# Side-chain swaps in a minibinder against a CBS domain-containing protein

The target is a CBS domain-containing protein from Streptomycetaceae.

Target sequence: MQIQYVMNTPPASVPRTTSLEEAAQHMARVGVGALPVVEDDRVVGIVTDRDLVVRAMARGLPPQTEVEKVMSNAPATVDSETAVAVALLVMRSVQVRHLPVVSEGRLVGMISFDDLFWQLTQQLSDLAAVVDAARKIPEVLRGAQQALLPHG

Starting binder sequence: MEPLFNWRGERLPRISRADLELLERFIRYFERKARYGPYKPERNRETARILKRVFRRLFRLFLAQ

Structure prediction before any mutation:
């Protein structure tokens, strides 16, 4: 299964100069915990609700501060044709729960660990319906565990 | 300790206590997201509900071995 069939589209995104306050409002409106930061449709950063707490509020930055000041630069991304299993490995490898999805170098979507696990939940339900197949569920969960609990 | 086999003679893995504990951690994760998280509470609730059903089936297999 490829990311392009399960990713969020169209992606919510913000320019570098978006204020922390505007970014938080946008997250709330769309219902997302992370926003890719774009310049000319190319991903230059990512800002998360955790970044707003830890990198901004904890440091006393005013709400008018630009997201560029607190974002993660050059975030990991995945191509739209990437397999879901590979995207989970990327999330584990770089210890993130959100990945911008790109095609031909441009932002085309966004995917979270929770989005990917929702798809996995359907497979777990199917496996659980068959006694012999149900015994394979722990292996599937161990694969996903790595993205959920980066330190084991 | 004897391995389990299906009707085709293929070896079946046993369910461990650690396997059940891992599934409980995912259930707790989605329950917390549904109750306290700001995003997609209904989907998180449904995810937890499905995982609890899966847990009950794995727990029965664990007890039967």
């Amino acid at each position: 299964m490829q990311i392009q069939y399960v990713m969020n589209t169209p992606p919510a995104s913000v320019p570098r100069t978006t204020s922390l306050e505007e970014a938080a409002q946008h997250m709330a409106r769309v219902g997302v915990g992370a926003l890719p930061v774009v310049e000319d449709d190319r991903v230059v950063g990512i800002v998360t609700d955790r970044d707003l707490v830890v990198r901004a509020m904890a440091r006393g930055l005013p709400p008018q501060t630009e997201v560029e000041k607190v974002m993660s630069n050059a975030p990991a991304t995945v191509d739209s044709e990437t397999a879901v299993a590979v995207a989970l490995l990327v999330m584990r490898s770089v210890q993130v729960r959100h990945l911008p999805v790109v095609s031909e170098g441009r932002l085309v979507g966004m995917i979270s660990f929770d989005d990917l696990f929702w798809q996995l939940t359907q497979q777990l339900s199917d496996l659980a319906a068959v006694v012999d197949a149900a015994r394979k569920i722990p292996e599937v969960l161990r694969g996903a565990q790595q993205a959920l609990l980066p330190h084991g | 300790m004897e391995p389990l086999f299906n009707w085709r003679g293929e070896r079946l893995p046993r369910i461990s206590r650690a396997d059940l504990e891992l599934l409980e951690r995912f259930i707790r994760y989605f329950e917390r997201k549904a109750r306290y998280g700001p995003y997609k509470p209904e989907r998180n609730r449904e995810t937890a509900r499905i995982l609890k059903r899966v847990f009950r089936r794995l727990f029965r297999l664990f007890l039967a071995q």

All structures and binding effects here are model predictions, so experiments might show something different.

## p.Phe30Met

The p.Phe30Met mutant is a much poorer predicted binder than the starting design, our parent sequence. Phe30, in the binder's first helix, lays its ring against target Asp114 and Phe117. With methionine there, the binder cannot be placed reliably, so we have no new contacts to read. Methionine is hydrophobic but flexible, which suggests that this site needs a flat, rigid ring. Phe30 stays.

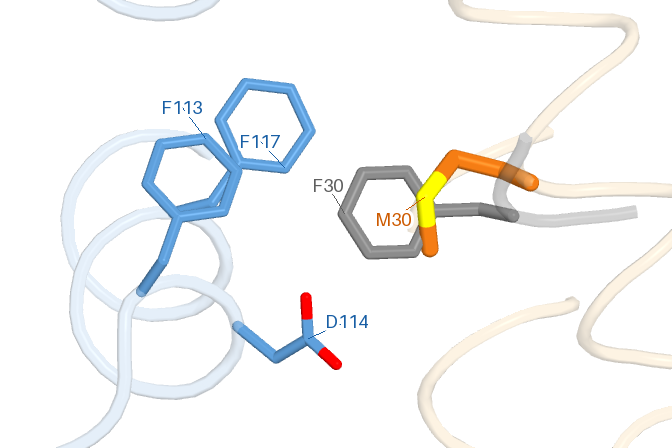
The p.Phe30Met swap, with the old side chain in gray, the new one in orange, and target Phe113, Asp114 and Phe117 in blue. The close-ups each come from a single predicted structure, whose polar contacts are dashed; the text counts only contacts that most of the models share.

## p.Ile15Pro

With p.Ile15Pro, in the loop before the first helix, the modelled interaction gets far weaker. Isoleucine rests against target Arg135 and Pro138, whereas proline finds no lasting contact. The backbone hydrogen bond from binder Pro13 to target Arg135 also goes, as do the contacts of binder Arg25 and Val54 with target Leu149 and Ala128. Proline's constrained backbone probably reshapes the loop, and the swap is dropped.

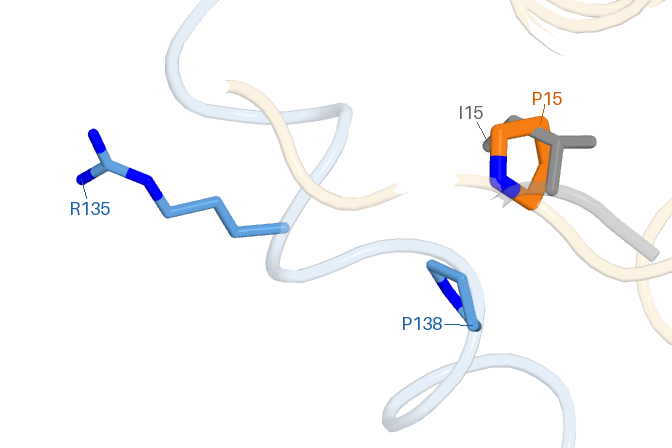
The p.Ile15Pro swap beside target Arg135 and Pro138.

## p.Arg57Thr

Predicted binding is essentially unchanged by p.Arg57Thr, in the second helix. Arginine touches target Ala128 and hydrogen-bonds to its backbone. The shorter threonine keeps the touch without the bond, and binder Arg25 loses contact with target Leu149. That hydrogen bond seems to be worth little, but with nothing gained the parent sequence keeps arginine.

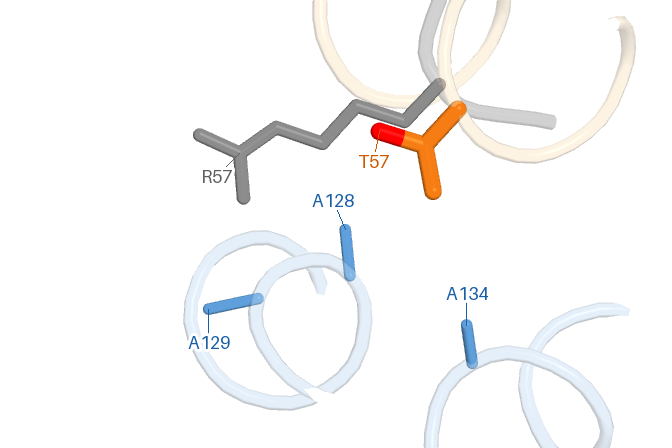
The p.Arg57Thr swap with target Ala128, Ala129 and Ala134.

## p.Lys40Ser

The p.Lys40Ser mutant scores below the parent sequence. From the loop between the binder's helices, Lys40 forms a salt bridge with target Asp115. Serine, short and neutral, makes no persistent contact, and binder Tyr29 also stops pressing against target Asp114. The missing charge pair is the likeliest cause, and lysine is retained.

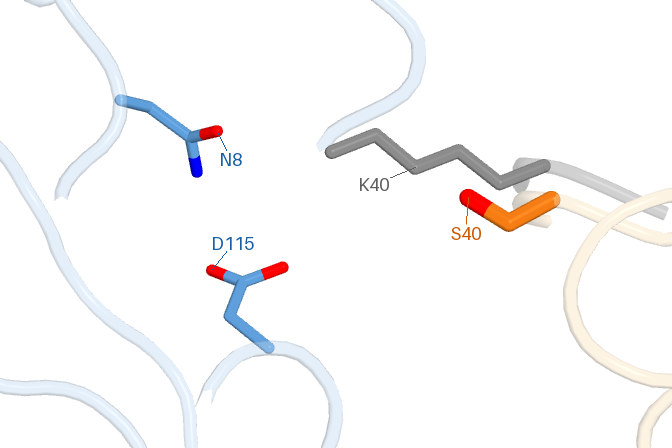
The p.Lys40Ser swap alongside target Asn8 and Asp115.

## p.Asp19Leu

In the first helix, p.Asp19Leu is computed to be strongly unfavorable. Aspartate sits against target Pro138 and forms a salt bridge with target Arg142. Leucine is similar in shape but uncharged, so it may leave that arginine without a partner. The mutant complex is too uncertain to check this, and Asp19 stays.

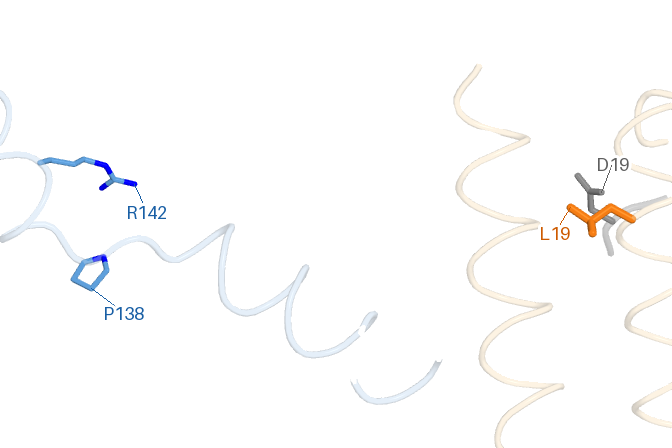
The p.Asp19Leu swap with target Pro138 and Arg142.

## p.Thr47Ile

The p.Thr47Ile mutant is predicted to bind more tightly. In the second helix, threonine contacts target Phe117 and Thr121, while isoleucine contacts target Phe117 and Trp118. Nearby, binder Lys33 takes over from binder Tyr29 in leaning against target Asp114. Isoleucine keeps threonine's branched shape but has an ethyl group in place of the hydroxyl, which plausibly suits these aromatic neighbours. This mutant becomes the parent sequence.

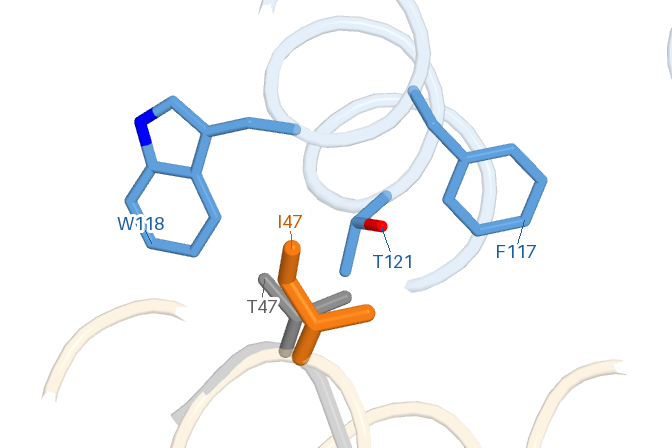
The p.Thr47Ile swap among target Phe117, Trp118 and Thr121.

## p.Tyr29Leu

Against the new parent sequence, p.Tyr29Leu is predicted to bind much more weakly. Tyr29, in the binder's first helix, hydrogen-bonds to target Arg97 and Asp114 and lies against target Leu148. Leucine holds on to none of them. Binder Ile47 and Leu51 pick up target Thr121, while binder Ile15 loses target Pro138. A purely nonpolar side chain may be a poor match for this partly charged patch, and the swap is discarded.

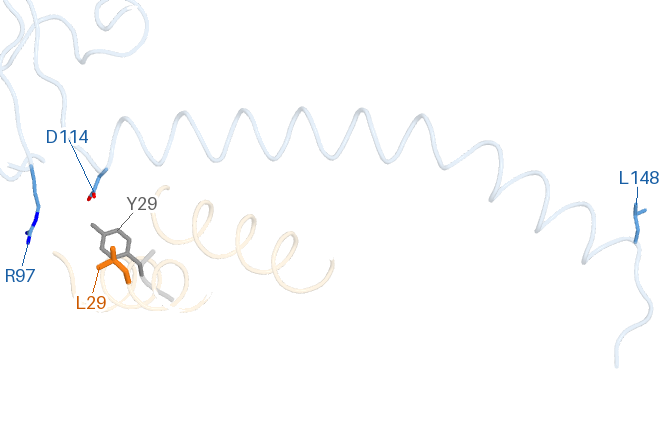
The p.Tyr29Leu swap with target Arg97, Asp114 and Leu148.

## p.Tyr29Gln

At the same position, p.Tyr29Gln scores about level with the parent sequence. Glutamine only grazes target Leu148 and Leu149, and binder Lys33 no longer leans on target Asp114. Glutamine also gives up tyrosine's hydrogen bonds, so their loss alone cannot explain the leucine result. Polarity may be what counts, though the contacts do not settle it. Tyr29 remains.

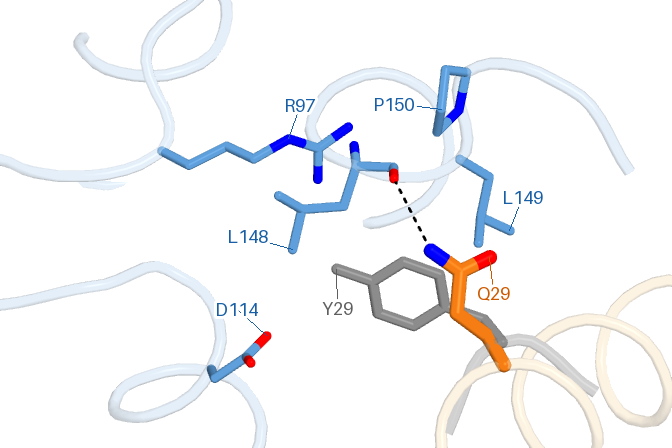
The p.Tyr29Gln swap with target Arg97, Asp114, Leu148, Leu149 and Pro150.

## p.Leu61Tyr

Near the end of the second helix, p.Leu61Tyr is computed to be neutral. Leucine touches target Arg135; tyrosine instead meets target Val130, Val131 and Ala134 and hydrogen-bonds to the backbone of target Ala128. Binder Leu4 replaces binder Leu12 against target Asp132, while binder Ile15 and Val54 lose target Pro138 and Ile137. The gains and losses may simply cancel, and leucine is kept.

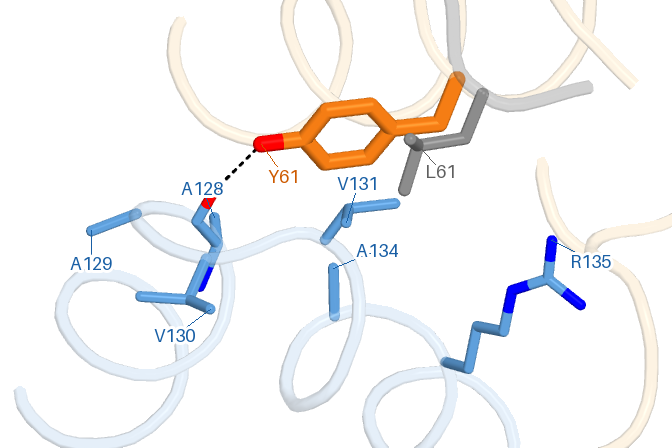
The p.Leu61Tyr swap with target Ala128, Ala129, Val130, Val131, Ala134 and Arg135.

## p.Arg43Asp

The p.Arg43Asp mutant scores far below the parent sequence. Arg43, in the binder's second helix, lies along target Asp115 and Trp118 and forms a salt bridge with the former. The new aspartate merely brushes the tryptophan. Reversing the charge removes the bridge and probably adds repulsion from target Asp114 and Asp115, so arginine stays.

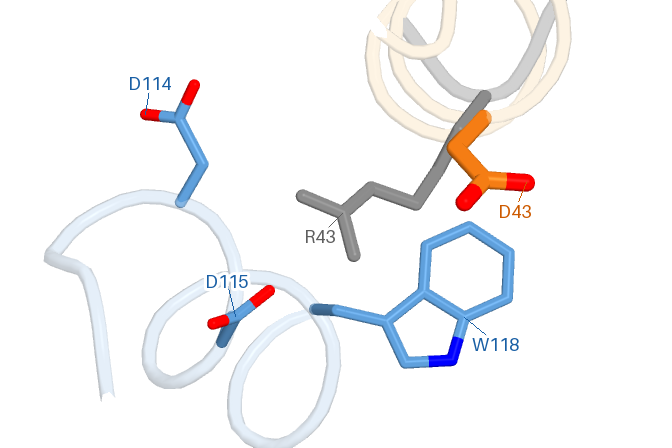
The p.Arg43Asp swap near target Asp114, Asp115 and Trp118.

## p.Phe30Trp

With p.Phe30Trp, the modelled interaction gets stronger. In the current parent sequence, phenylalanine contacts only target Phe117, whereas tryptophan reaches target Asp114 as well. Binder Ile47 gains target Thr121, although target Asp114 loses its hydrogen bond from binder Tyr29 and its close packing with binder Lys33. Taken with the methionine mutant, this suggests that the site rewards a broad, rigid aromatic face. Trp30 joins Ile47 in the parent sequence.

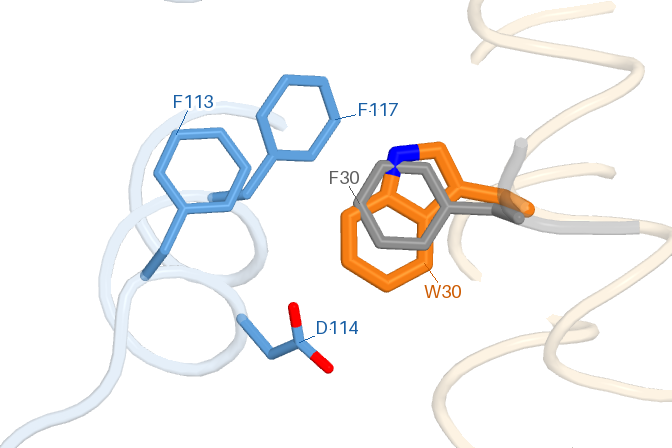
The p.Phe30Trp swap beside target Phe113, Asp114 and Phe117.

## p.Leu22Tyr

The first-helix swap p.Leu22Tyr gives a far poorer predicted binder. Tyrosine keeps leucine's contacts with target Leu141, Arg142 and Gln145, and even adds a hydrogen bond to that glutamine. Elsewhere, however, binder Ile15 and Leu58 lose target Pro138 and Ile137. The bulky ring may prop the surfaces apart, at a cost the new bond cannot repay. It is not carried forward.

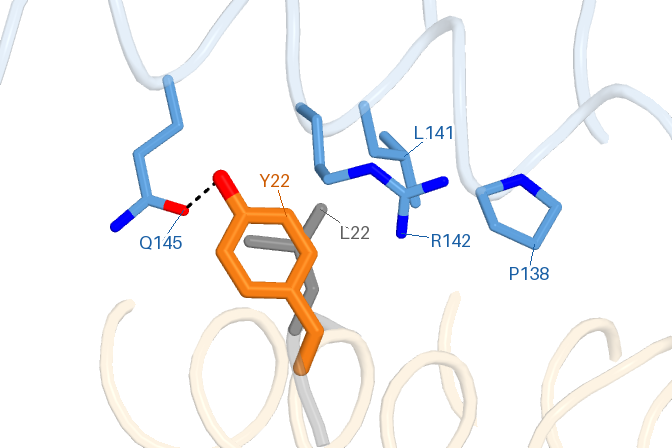
The p.Leu22Tyr swap with target Pro138, Leu141, Arg142 and Gln145.

## p.Trp7Arg

The p.Trp7Arg swap leaves predicted binding about where it was. This position lies in the binder's N-terminal loop, and neither side chain engages the target consistently, which probably explains why such a large chemical change matters so little. The parent sequence keeps tryptophan.

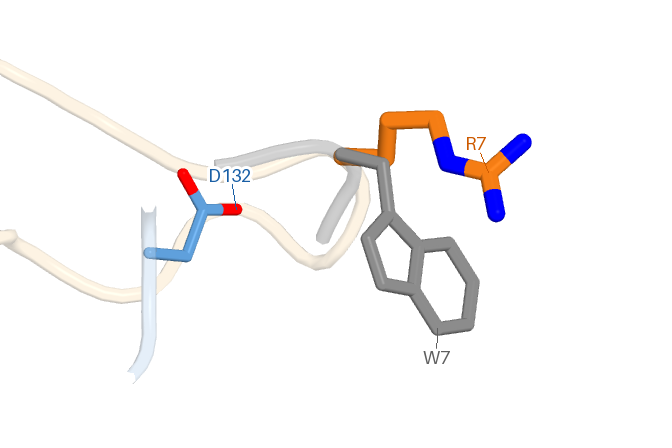
The p.Trp7Arg swap shown with target Asp132.

## p.Leu4Ile

In the same loop, p.Leu4Ile makes no appreciable difference to the modelled interaction. Leucine just skims target Arg135, and isoleucine settles more fully against it. The extra contact is apparently too modest to count, and the swap is not adopted.

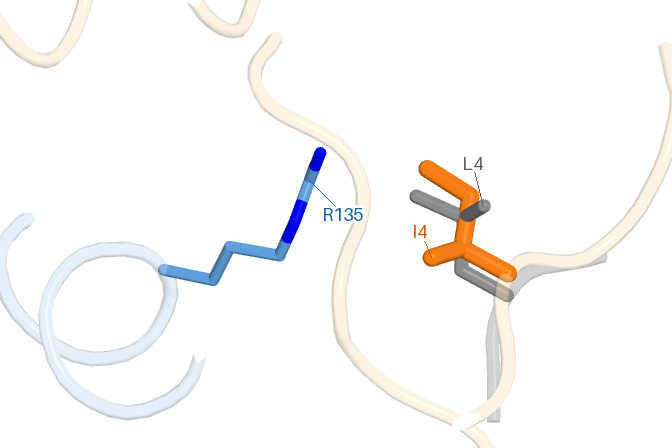
The p.Leu4Ile swap next to target Arg135.

## p.Leu22Val

The p.Leu22Val mutant scores on a par with the parent sequence. Valine keeps the contact with target Gln145 but falls short of target Leu141 and Arg142. Set beside the tyrosine result, this suggests that the position tolerates a smaller side chain much better than a larger one. Leucine remains in place.

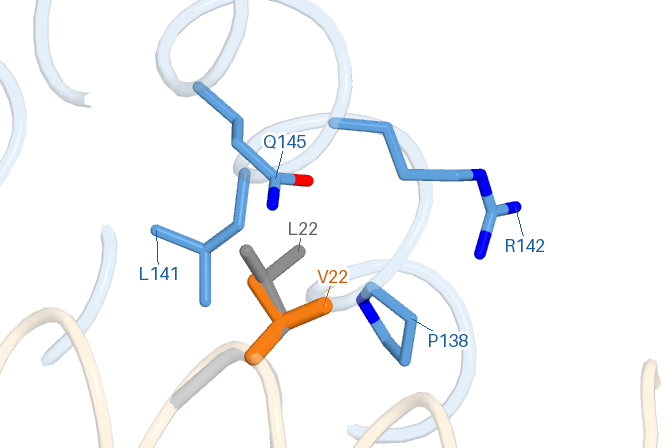
The p.Leu22Val swap with target Pro138, Leu141, Arg142 and Gln145.

## p.Tyr39Arg

With p.Tyr39Arg, in the loop between the helices, predicted binding holds steady. Tyrosine covers target Gly31, Val32 and Gly33, hydrogen-bonding to the valine's backbone and to target Asp49. Arginine still touches target Gly31 and Val32 and engages Asp49 through a salt bridge, while binder Leu58 loses target Ile137. The charge pair plausibly makes up for what is lost, but Tyr39 stays in the binder.

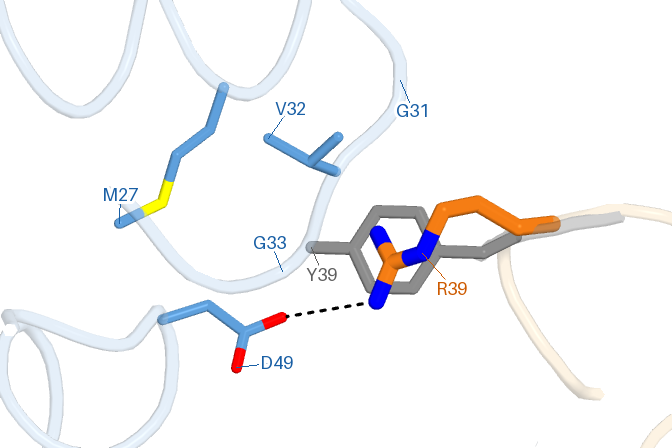
The p.Tyr39Arg swap among target Met27, Gly31, Val32, Gly33 and Asp49.

## p.Gln65Glu

At the binder's C-terminus, p.Gln65Glu is computed to be neither favorable nor unfavorable. A hydrogen bond to target Arg135 becomes a salt bridge, and binder Ile47 loses target Thr121. Chain ends are often mobile and well solvated, which may limit the value of a charge pair here. Glutamine is retained.

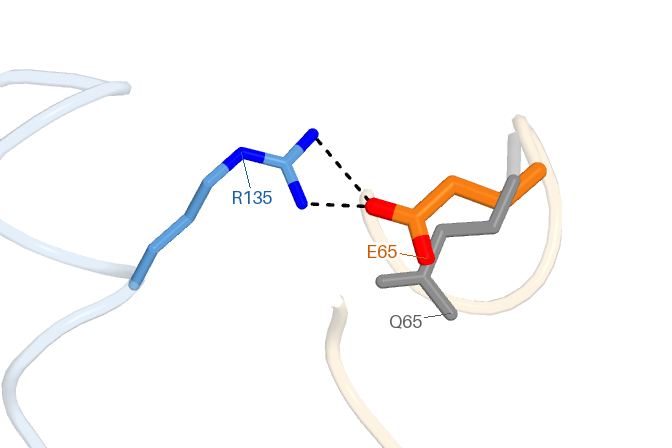
The p.Gln65Glu swap beside target Arg135.

## p.Phe26Ile

The p.Phe26Ile mutant is predicted to bind about as tightly as the parent sequence. From the first helix, phenylalanine touches target Phe117, Leu141, Ala144, Gln145 and Leu149. Isoleucine meets just target Leu141 and Leu148, but binder Trp30 and Val54 gain target Leu148 and Ala128. This repacking may compensate for the missing ring. The parent sequence is unchanged.

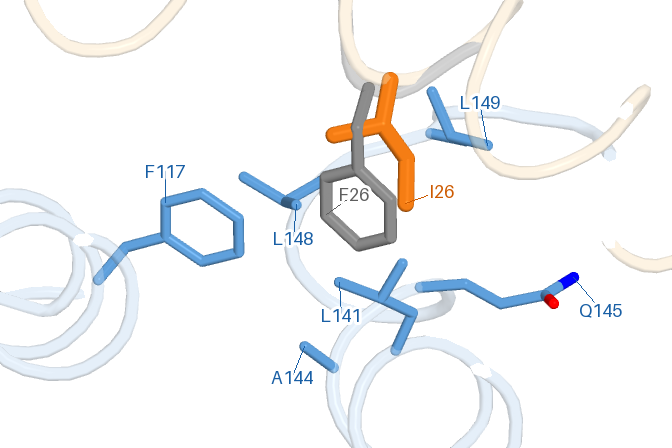
The p.Phe26Ile swap with target Phe117, Leu141, Ala144, Gln145, Leu148 and Leu149.

## p.Phe30Trp/p.Thr47Ile

The best design overall carries p.Phe30Trp/p.Thr47Ile. It is a better predicted binder than the starting design, and its interface is modelled with confidence.

Final binder sequence: MEPLFNWRGERLPRISRADLELLERFIRYWERKARYGPYKPERNREIARILKRVFRRLFRLFLAQ

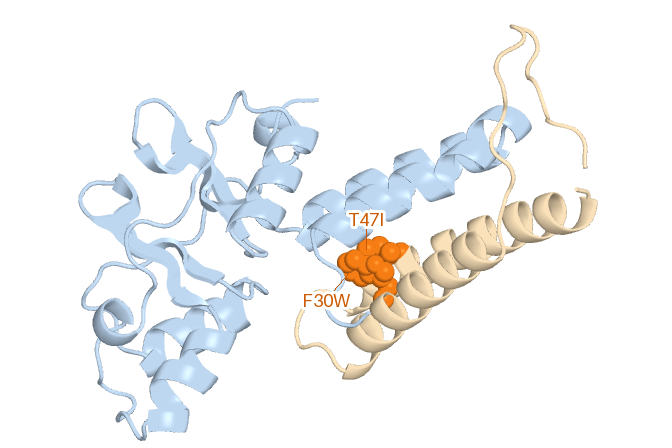
The whole final complex, with the target in pale blue, the binder in pale orange, and the side chains changed by p.Phe30Trp/p.Thr47Ile as orange spheres.

## What this target wants from a binder

The predictions favor hydrophobic coverage of target Phe117 and Trp118, with a large aromatic side chain at binder position 30 and a branched nonpolar one at 47. They also favor complementary charges: binder Lys40 and Arg43 facing target Asp115, and binder Asp19 facing target Arg142. Binder Ile15 is worth keeping against target Arg135 and Pro138. Binder position 29 does best with a side chain bearing a polar group, tyrosine or glutamine, and position 22 with a modest aliphatic one, leucine or valine.

Binder positions 4, 7, 26, 39, 57, 61 and 65 each accept the one alternative tried, without predicted gain. The changes to avoid are methionine at 30, proline at 15, leucine at 29, tyrosine at 22, and removing or reversing the charges at 19, 40 and 43. An added hydrogen bond or salt bridge does not by itself ensure tighter predicted binding, so each should be weighed against the packing lost elsewhere.